Interviewer: The target is a bacterial CobQ/CobB/MinD/ParA nucleotide binding domain-containing protein: MNKDVLFYNDLGRQGKSTLAYNFYDFQRQKNIIGKYVTNDIVNISFPIKNLVGEKNIISITAGEEVSIDTDDFNIFDFGGYLDNRVVSVTKHVKYIVMPISYASNSELKITAKTIKGLIKYNPNIVVVFNKTKKTKINRGMEMLNLLFEAHDIDTKNIKIFVVNESEYMTRLSDLEQSIFDVANASKGDKAQLNKNVIPQLTNIYNYLTI

The starting design is a 70-residue minibinder: LDITLYELLSYTVTFFKNDDDDDDDNEDQYIIRAYLRDEDGKISLYAFVILVDKDDPDDVDVEVYLLSTN

The predicted pose of the binder on its target:
Amino acid sequence: MNKDVLFYNDLGRQGKSTLAYNFYDFQRQKNIIGKYVTNDIVNISFPIKNLVGEKNIISITAGEEVSIDTDDFNIFDFGGYLDNRVVSVTKHVKYIVMPISYASNSELKITAKTIKGLIKYNPNIVVVFNKTKKTKINRGMEMLNLLFEAHDIDTKNIKIFVVNESEYMTRLSDLEQSIFDVANASKGDKAQLNKNVIPQLTNIYNYLTI
Amino acid sequence: LDITLYELLSYTVTFFKNDDDDDDDNEDQYIIRAYLRDEDGKISLYAFVILVDKDDPDDVDVEVYLLSTN
Repeated sequence: MNKDVLFYNDLGRQGKSTLAYNFYDFQRQKNIIGKYVTNDIVNISFPIKNLVGEKNIISITAGEEVSIDTDDFNIFDFGGYLDNRVVSVTKHVKYIVMPISYASNSELKITAKTIKGLIKYNPNIVVVFNKTKKTKINRGMEMLNLLFEAHDIDTKNIKIFVVNESEYMTRLSDLEQSIFDVANASKGDKAQLNKNVIPQLTNIYNYLTI
Repeated sequence: LDITLYELLSYTVTFFKNDDDDDDDNEDQYIIRAYLRDEDGKISLYAFVILVDKDDPDDVDVEVYLLSTN
């Protein structure tokens, strides 16, 4: 069964890589080891190098072909324009995860436009409201649904999840750790994270493994 | 598309108040879903997304979306 997942958004600063490497670690803690494939070599952060290991990172530059090992579990962490490589990966993967850090309607407009371009290749789209204030979630969901209507997007296979804004998630790059490592290292941090962030991420990541 | 000449048939309003004082986006949001009849009698559903600055109520942005056509 294909278990490959694409984390994609044309818009930067949406928490895409943070969600992706925590999913990698989620699988690694189950002894499922695979490849982390990225087209954004400038933004390979210390948590990615530390958690994944350089031997398991595949960096793709412009014009470079990708050899995908179908026996491996692959996570694709892609940004930038919807080009032929993004389209090829989109057709291949089981799910496309599109995080949104909703601060204004501009992020939602770009995300809806991107979904319009991708859905014809793969309808299994997972939207994640990430780094979004609790008081704005309902507003963001209503506006996103409005944009889906305006673009005539068939939403029957689109799933929408929420991850609460959390200082723990913000600190991960400084700590060189996954969110699960942070929770495992401290009884107090585990208790705080189990209130929202860890159940929310676990729910998303379990969905991605179906 | 100049919808000022269209006939308003019905509408609903949804209001989202911005209660978060540390939010950089300091705007309240209204969504008005409205059925409008054009000059040819064709009925369409539009959404008007209205953003009102909480500190300056004259600072209003309006976005118009065509949702469906009858």

Where do they meet?

Designer: The binder's strands lie against a mostly helical site. The target's Met143, Leu146, Leu147 and Ala150 form a hydrophobic patch, bordered by Arg139, Glu142 and Glu149, while its Lys133 and Lys136 meet an acidic binder loop. All structures and binding outcomes here are computed, not measured.

Interviewer: Is a design with proline in place of Leu66 and aspartate in place of Leu67 going to bind worse?

Designer: Yes, far worse, the prediction says. Leu67, on strand 4, originally rests against the target's Leu146, Glu149 and Ala150, while Leu66 only grazes Ala150. The variant has no reliable placement. Proline could disrupt the strand and aspartate could repel Glu149, but their effects are inseparable here.

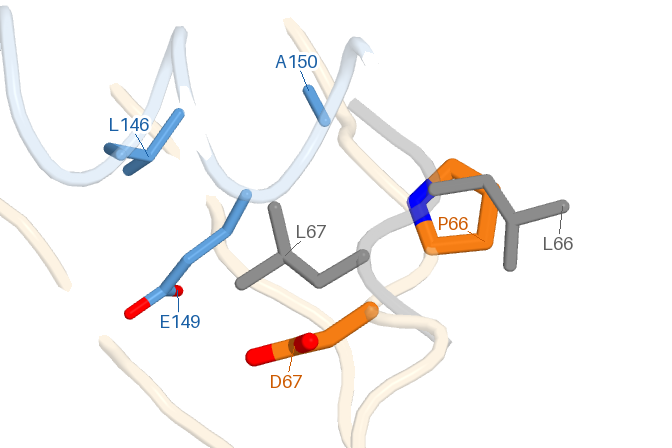
Aspartate in place of Leu67 and proline in place of Leu66, near the target's Leu146, Glu149 and Ala150, with old side chains gray, new ones orange and target residues blue. Here and below, any dashes link polar atoms that lie close in one sampled model; only those that persist from model to model count as bonds in the text.

Interviewer: What's the likely effect of tyrosine in place of Phe16 and glutamine in place of Tyr65?

Designer: Likely a large loss, again with an uncertain binding position. Phe16, on strand 1, lies against the target's Arg139 and Glu142, and Tyr65, on strand 4, spans the hydrophobic patch. A smaller, polar glutamine would plausibly cover that patch poorly, though either mutation could contribute.

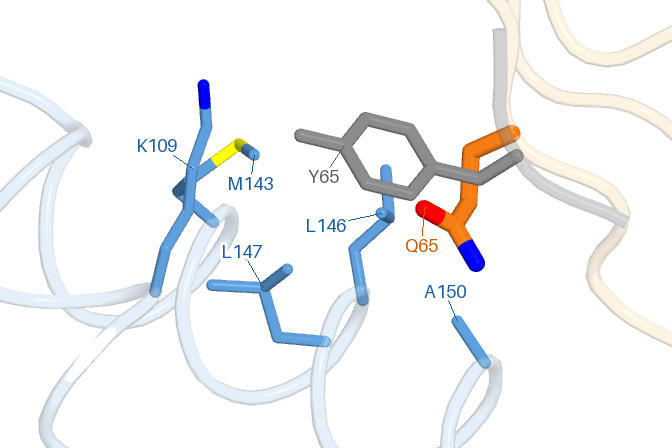
Glutamine in place of Tyr65, laid onto the earlier pose, near the target's Met143, Leu146, Leu147 and Ala150.

Interviewer: How would you classify glutamine in place of Leu51 with isoleucine in place of Leu67?

Designer: Neutral in predicted affinity, so the starting design remains the incumbent, the best so far. Position 51, on strand 3, only brushes the target's Asn105 and Arg139 either way. Isoleucine loses Leu146 but keeps Glu149 and Ala150, suggesting that a similar hydrophobic side chain suffices.

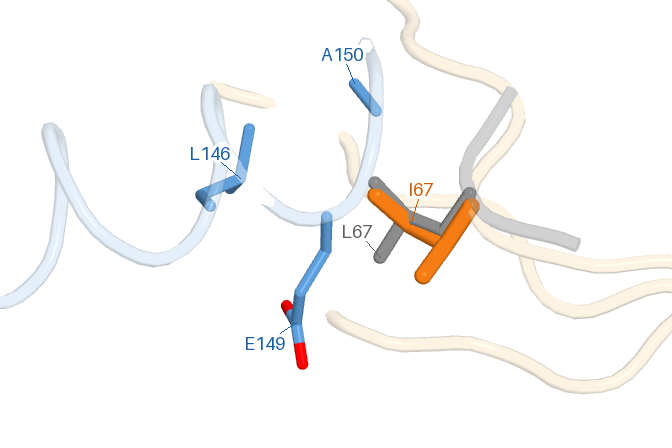
Isoleucine in place of Leu67, near the target's Leu146, Glu149 and Ala150.

Interviewer: Will lysine in place of Arg33 and leucine in place of Val49 weaken binding?

Designer: Yes, it is predicted to weaken. Arg33, on strand 2, forms salt bridges with the target's Glu142 and Glu149; lysine, lacking arginine's broad charged tip, keeps only Glu149. Position 49 touches the target's Met143 either way. The lost bridge may matter, but other contacts shift too, with the binder's Gln29 moving its hydrogen bond from Asn105 to Arg139.

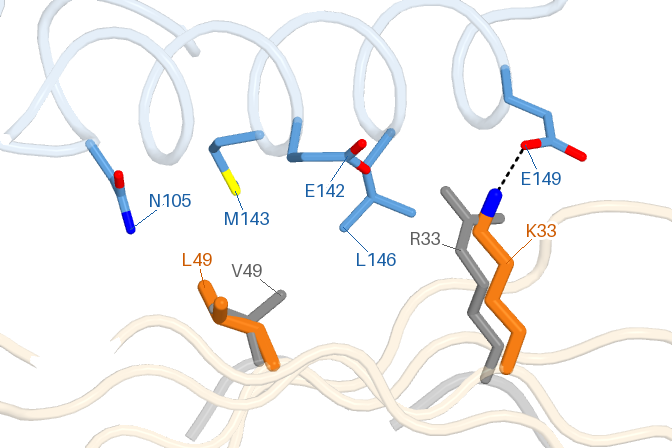
Lysine in place of Arg33 and leucine in place of Val49, near the target's Glu142, Met143 and Glu149.

Interviewer: What should glutamate in place of Phe16 do?

Designer: Likely cause a loss in binding. Glutamate still touches the target's Arg139, but puts negative charge beside Glu142, where the ring rested. The binder's Arg33 also loses its bridge to Glu142. Repulsion and lost aromatic packing are both plausible causes.

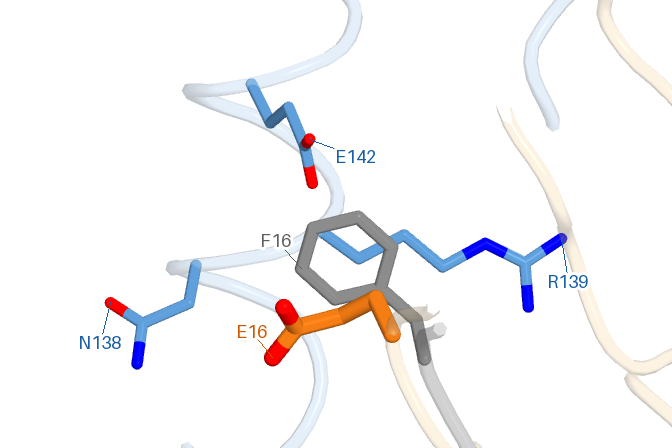
Glutamate in place of Phe16, near the target's Asn138, Arg139 and Glu142.

Interviewer: And how do you classify glutamate in place of Phe16 together with asparagine in place of Arg33?

Designer: Strongly affinity-reducing in the prediction, with no dependable arrangement of the complex. The drop exceeds that for glutamate alone, suggesting that Arg33 still helps in that setting. Short, neutral asparagine cannot form salt bridges with the target's glutamates.

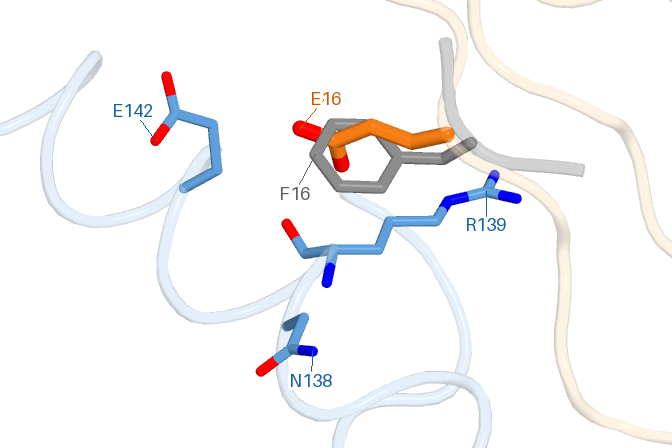
Glutamate in place of Phe16, laid onto the earlier pose, near the target's Asn138, Arg139 and Glu142.

Interviewer: Does asparagine in place of Glu27, with arginine in place of Ser68, bind worse?

Designer: No, it is predicted to bind better, and becomes the incumbent. Position 27, on strand 2, keeps its backbone hydrogen bond to the target's Arg139. Arg68, on strand 4, forms a salt bridge with Glu149, where serine had no lasting contact. That looks helpful, but neither mutation can claim the gain alone.

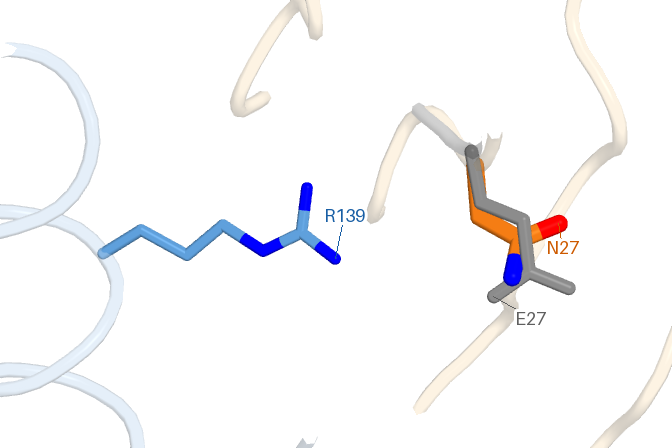
Asparagine in place of Glu27, beside the target's Arg139.

Interviewer: What's the likely effect of methionine in place of Gln29?

Designer: Likely a gain, and it is carried forward. This strand 2 position gives up a hydrogen bond to the target's Asn105, stays against Arg139 and now reaches Met143. Extending the hydrophobic contact with a flexible, nonpolar side chain seems worth more than that bond.

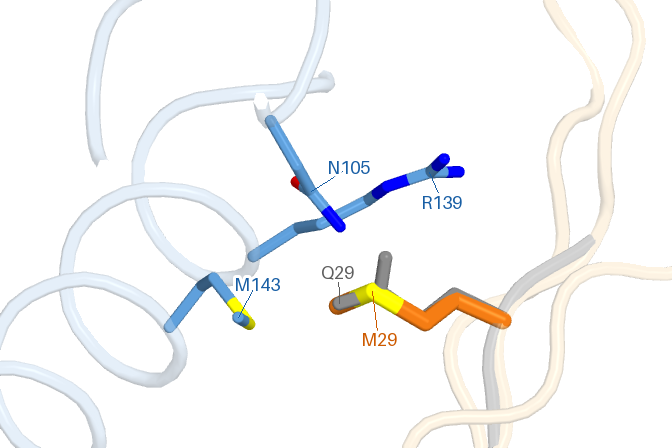
Methionine in place of Gln29, near the target's Asn105, Arg139 and Met143.

Interviewer: Where do you class isoleucine in place of Phe16 with serine in place of Asn27?

Designer: As affinity-reducing, by prediction. Both positions keep their contacts, so the cause is unclear. Elsewhere, the binder's Ile31 leaves the target's Leu146, and Arg33, which bridges only to Glu142 in the incumbent, switches to Glu149. Isoleucine may fill the ring's space imperfectly.

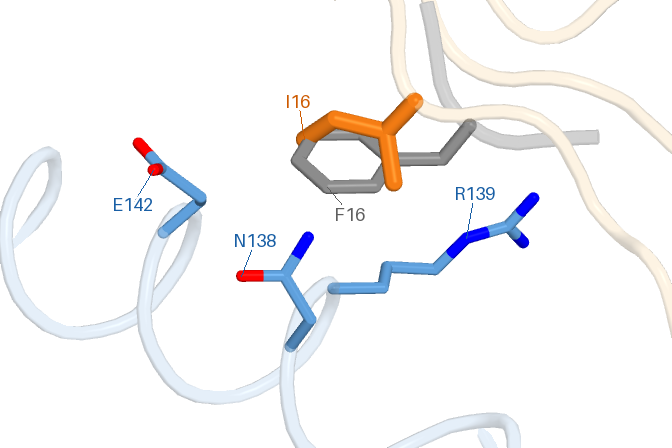
Isoleucine in place of Phe16, near the target's Asn138, Arg139 and Glu142.

Interviewer: Is binding worse with tyrosine in place of Leu66 and proline in place of Leu67?

Designer: Yes, modelled binding is worse. Position 66 still only skims the target's Ala150, while proline keeps Glu149 but loses Leu146 and Ala150. Proline also lacks the backbone hydrogen that strands use for pairing, so it is the likelier culprit.

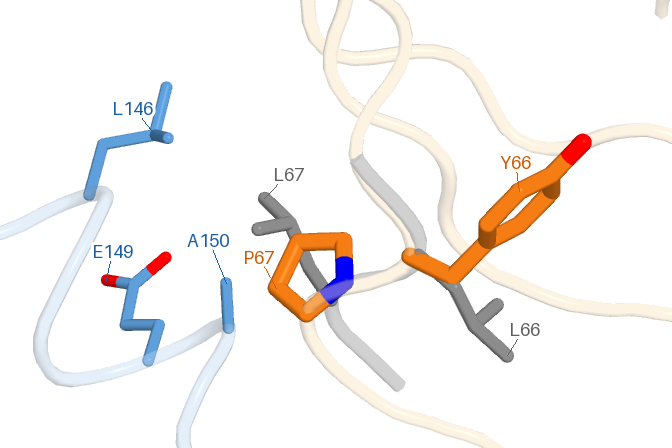
Proline in place of Leu67 and tyrosine in place of Leu66, near the target's Leu146, Glu149 and Ala150.

Interviewer: What do you expect from asparagine in place of Asp53 and serine in place of Arg68?

Designer: Likely no real change, so the incumbent keeps Asp53 and Arg68. Position 53 makes no persistent target contact either way. Serine loses the bridge to the target's Glu149, but Arg33 picks one up, perhaps compensating. That cautions against crediting Arg68 for the earlier gain.

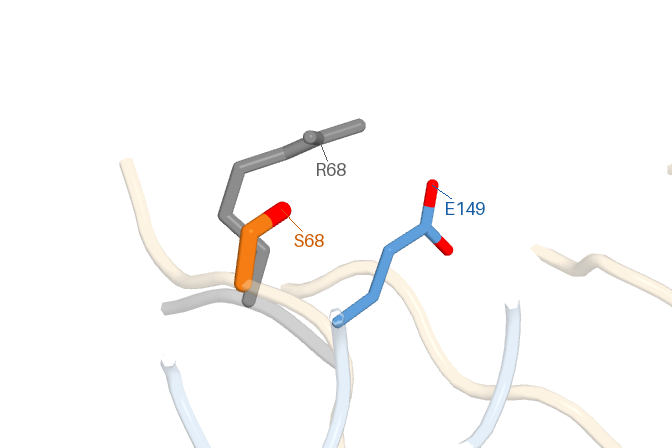
Serine in place of Arg68, near the target's Glu149.

Interviewer: How would you classify lysine in place of Leu67?

Designer: As sharply affinity-reducing in the model. Lysine touches the target's Glu149 without forming a salt bridge, and loses Leu146 and Ala150. Since isoleucine also loses Leu146 at little apparent cost, the trouble may be leaving Ala150 and bringing charge to a hydrophobic edge.

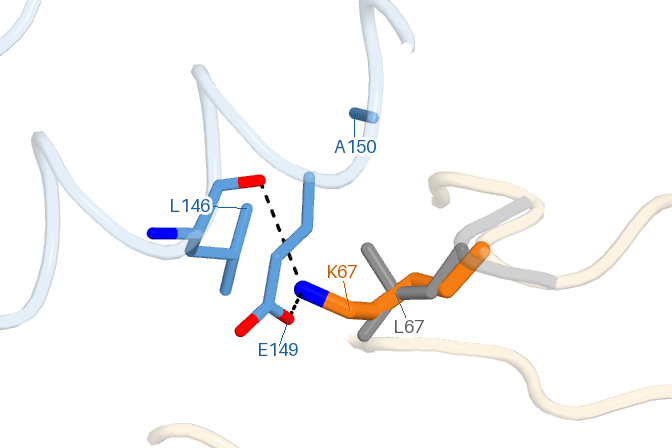
Lysine in place of Leu67, near the target's Leu146, Glu149 and Ala150.

Interviewer: Would methionine in place of Leu1 and phenylalanine in place of Leu66 bind worse?

Designer: No, better, by prediction, and both join the incumbent. Position 1, at the binder's tip, has no regular target contact, and position 66 still just grazes the target's Ala150. The contacts don't explain this gain.

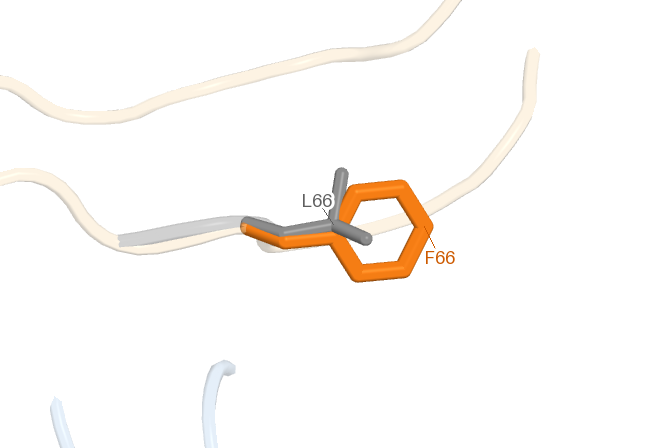
Phenylalanine in place of Leu66, with no target residue close enough to draw.

Interviewer: What's the likely effect of phenylalanine in place of Asp20 and isoleucine in place of Arg33?

Designer: Likely a large loss. The salt bridges from loop residue Asp20 to the target's Lys133 and from Arg33 to Glu142 disappear, and the binder sits differently. Phe20 meets the target's Tyr102, Ala103, Ser104 and Lys136, and Ile33 meets Glu149. The new packing apparently cannot replace the charge pairs.

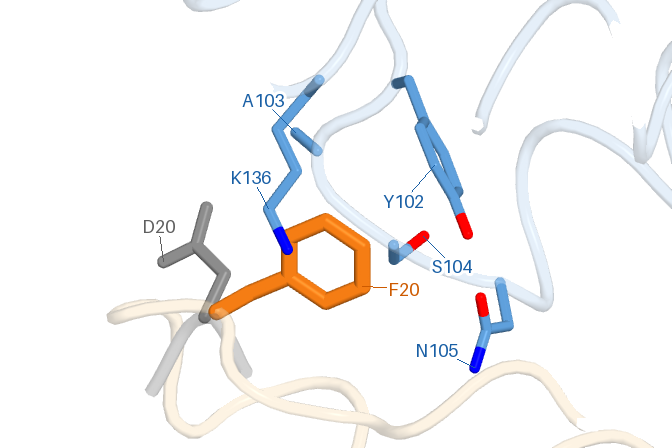
Phenylalanine in place of Asp20, with the old binder laid onto the new pose, near the target's Tyr102, Ala103, Ser104 and Lys136.

Interviewer: How do you class tyrosine in place of Phe16 with leucine in place of Tyr65?

Designer: Affinity-reducing, as computed. Tyr16 keeps the ring's contacts, adds the target's Asn138 and hydrogen-bonds to Glu142. But Leu65 retains only Ala150, losing Met143, Leu146 and Leu147. That suggests position 65 needs size as well as hydrophobicity, although both replacements there come paired with Tyr16.

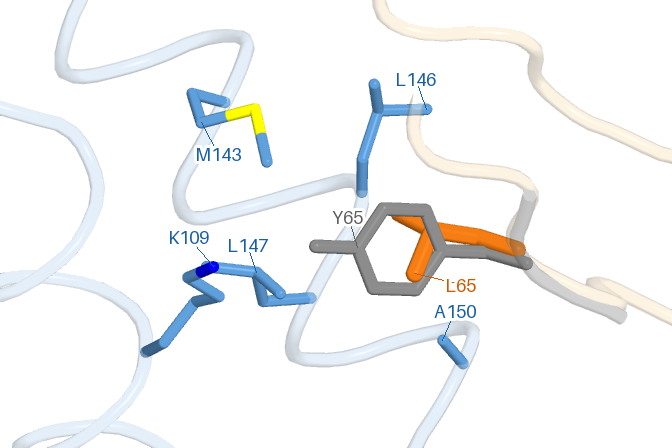
Leucine in place of Tyr65, near the target's Met143, Leu146, Leu147 and Ala150.

Interviewer: Will histidine in place of Asp28 and glycine in place of Ala47 make binding worse?

Designer: No, the prediction improves, making this the incumbent. Position 28 stays marginal to the target's Arg139, and glycine, on strand 3, largely gives up alanine's contact with Leu146. The binder's Ile31 shifts from Leu146 to Glu142, and Arg33 adds a bridge to Glu149. Removing a methyl group might let the sheet settle differently, but that is tentative.

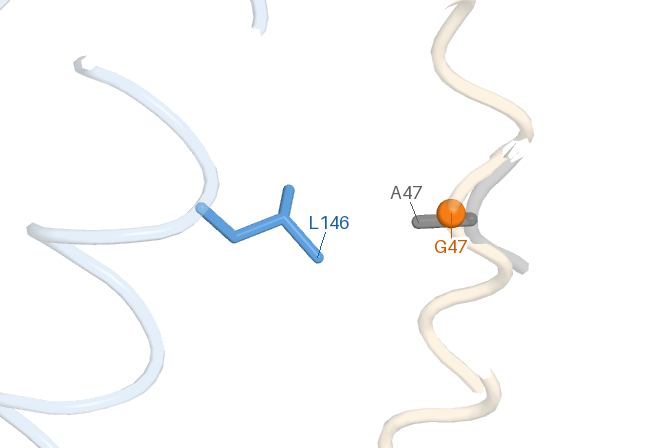
Glycine in place of Ala47, near the target's Leu146.

Interviewer: What would phenylalanine in place of Leu51 do?

Designer: Likely reduce binding. Leucine only brushes the target's Asn105 and Arg139, whereas the ring presses against Asn105. A bulky hydrophobic group may suit this polar rim poorly; more contact is not automatically better.

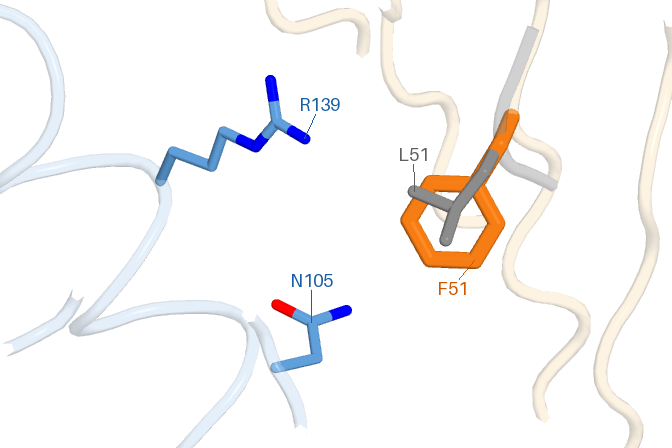
Phenylalanine in place of Leu51, near the target's Asn105 and Arg139.

Interviewer: Which design is best overall?

Designer: The one carrying Met1, Asn27, His28, Met29, Gly47, Phe66 and Arg68. It has a confidently modelled interface and is predicted to bind far better than the start: MDITLYELLSYTVTFFKNDDDDDDDNNHMYIIRAYLRDEDGKISLYGFVILVDKDDPDDVDVEVYFLRTN

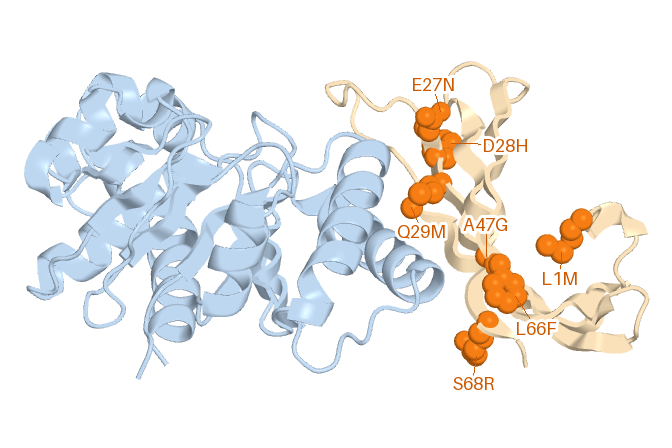
The whole final complex, with the target pale blue, the binder pale orange and side chains that differ from the start as orange spheres.

Interviewer: What does this target want from a binder?

Designer: The predictions favor broad cover of its hydrophobic patch: a large aromatic at binder position 65, leucine or isoleucine at 67 against Ala150, and methionine at 29 reaching Met143, with Val49 alongside. They also favor phenylalanine at 16, against the target's Arg139 and Glu142.

Around that core, they favor complementary charges: arginine at 33 for the target's Glu142 and Glu149, with Arg68 apparently optional. The best design also keeps Asp20, Asp23 and Asp25 facing the target's Lys133, Lys136 and Arg139, and Glu63 facing Lys109.

They argue against negative charge at 16, charge or proline at 67, and a bulky ring at 51. With less certainty, since those mutations come in pairs, they discourage shrinking Tyr65 or trading the salt bridges of Asp20 and Arg33 for hydrophobic contacts.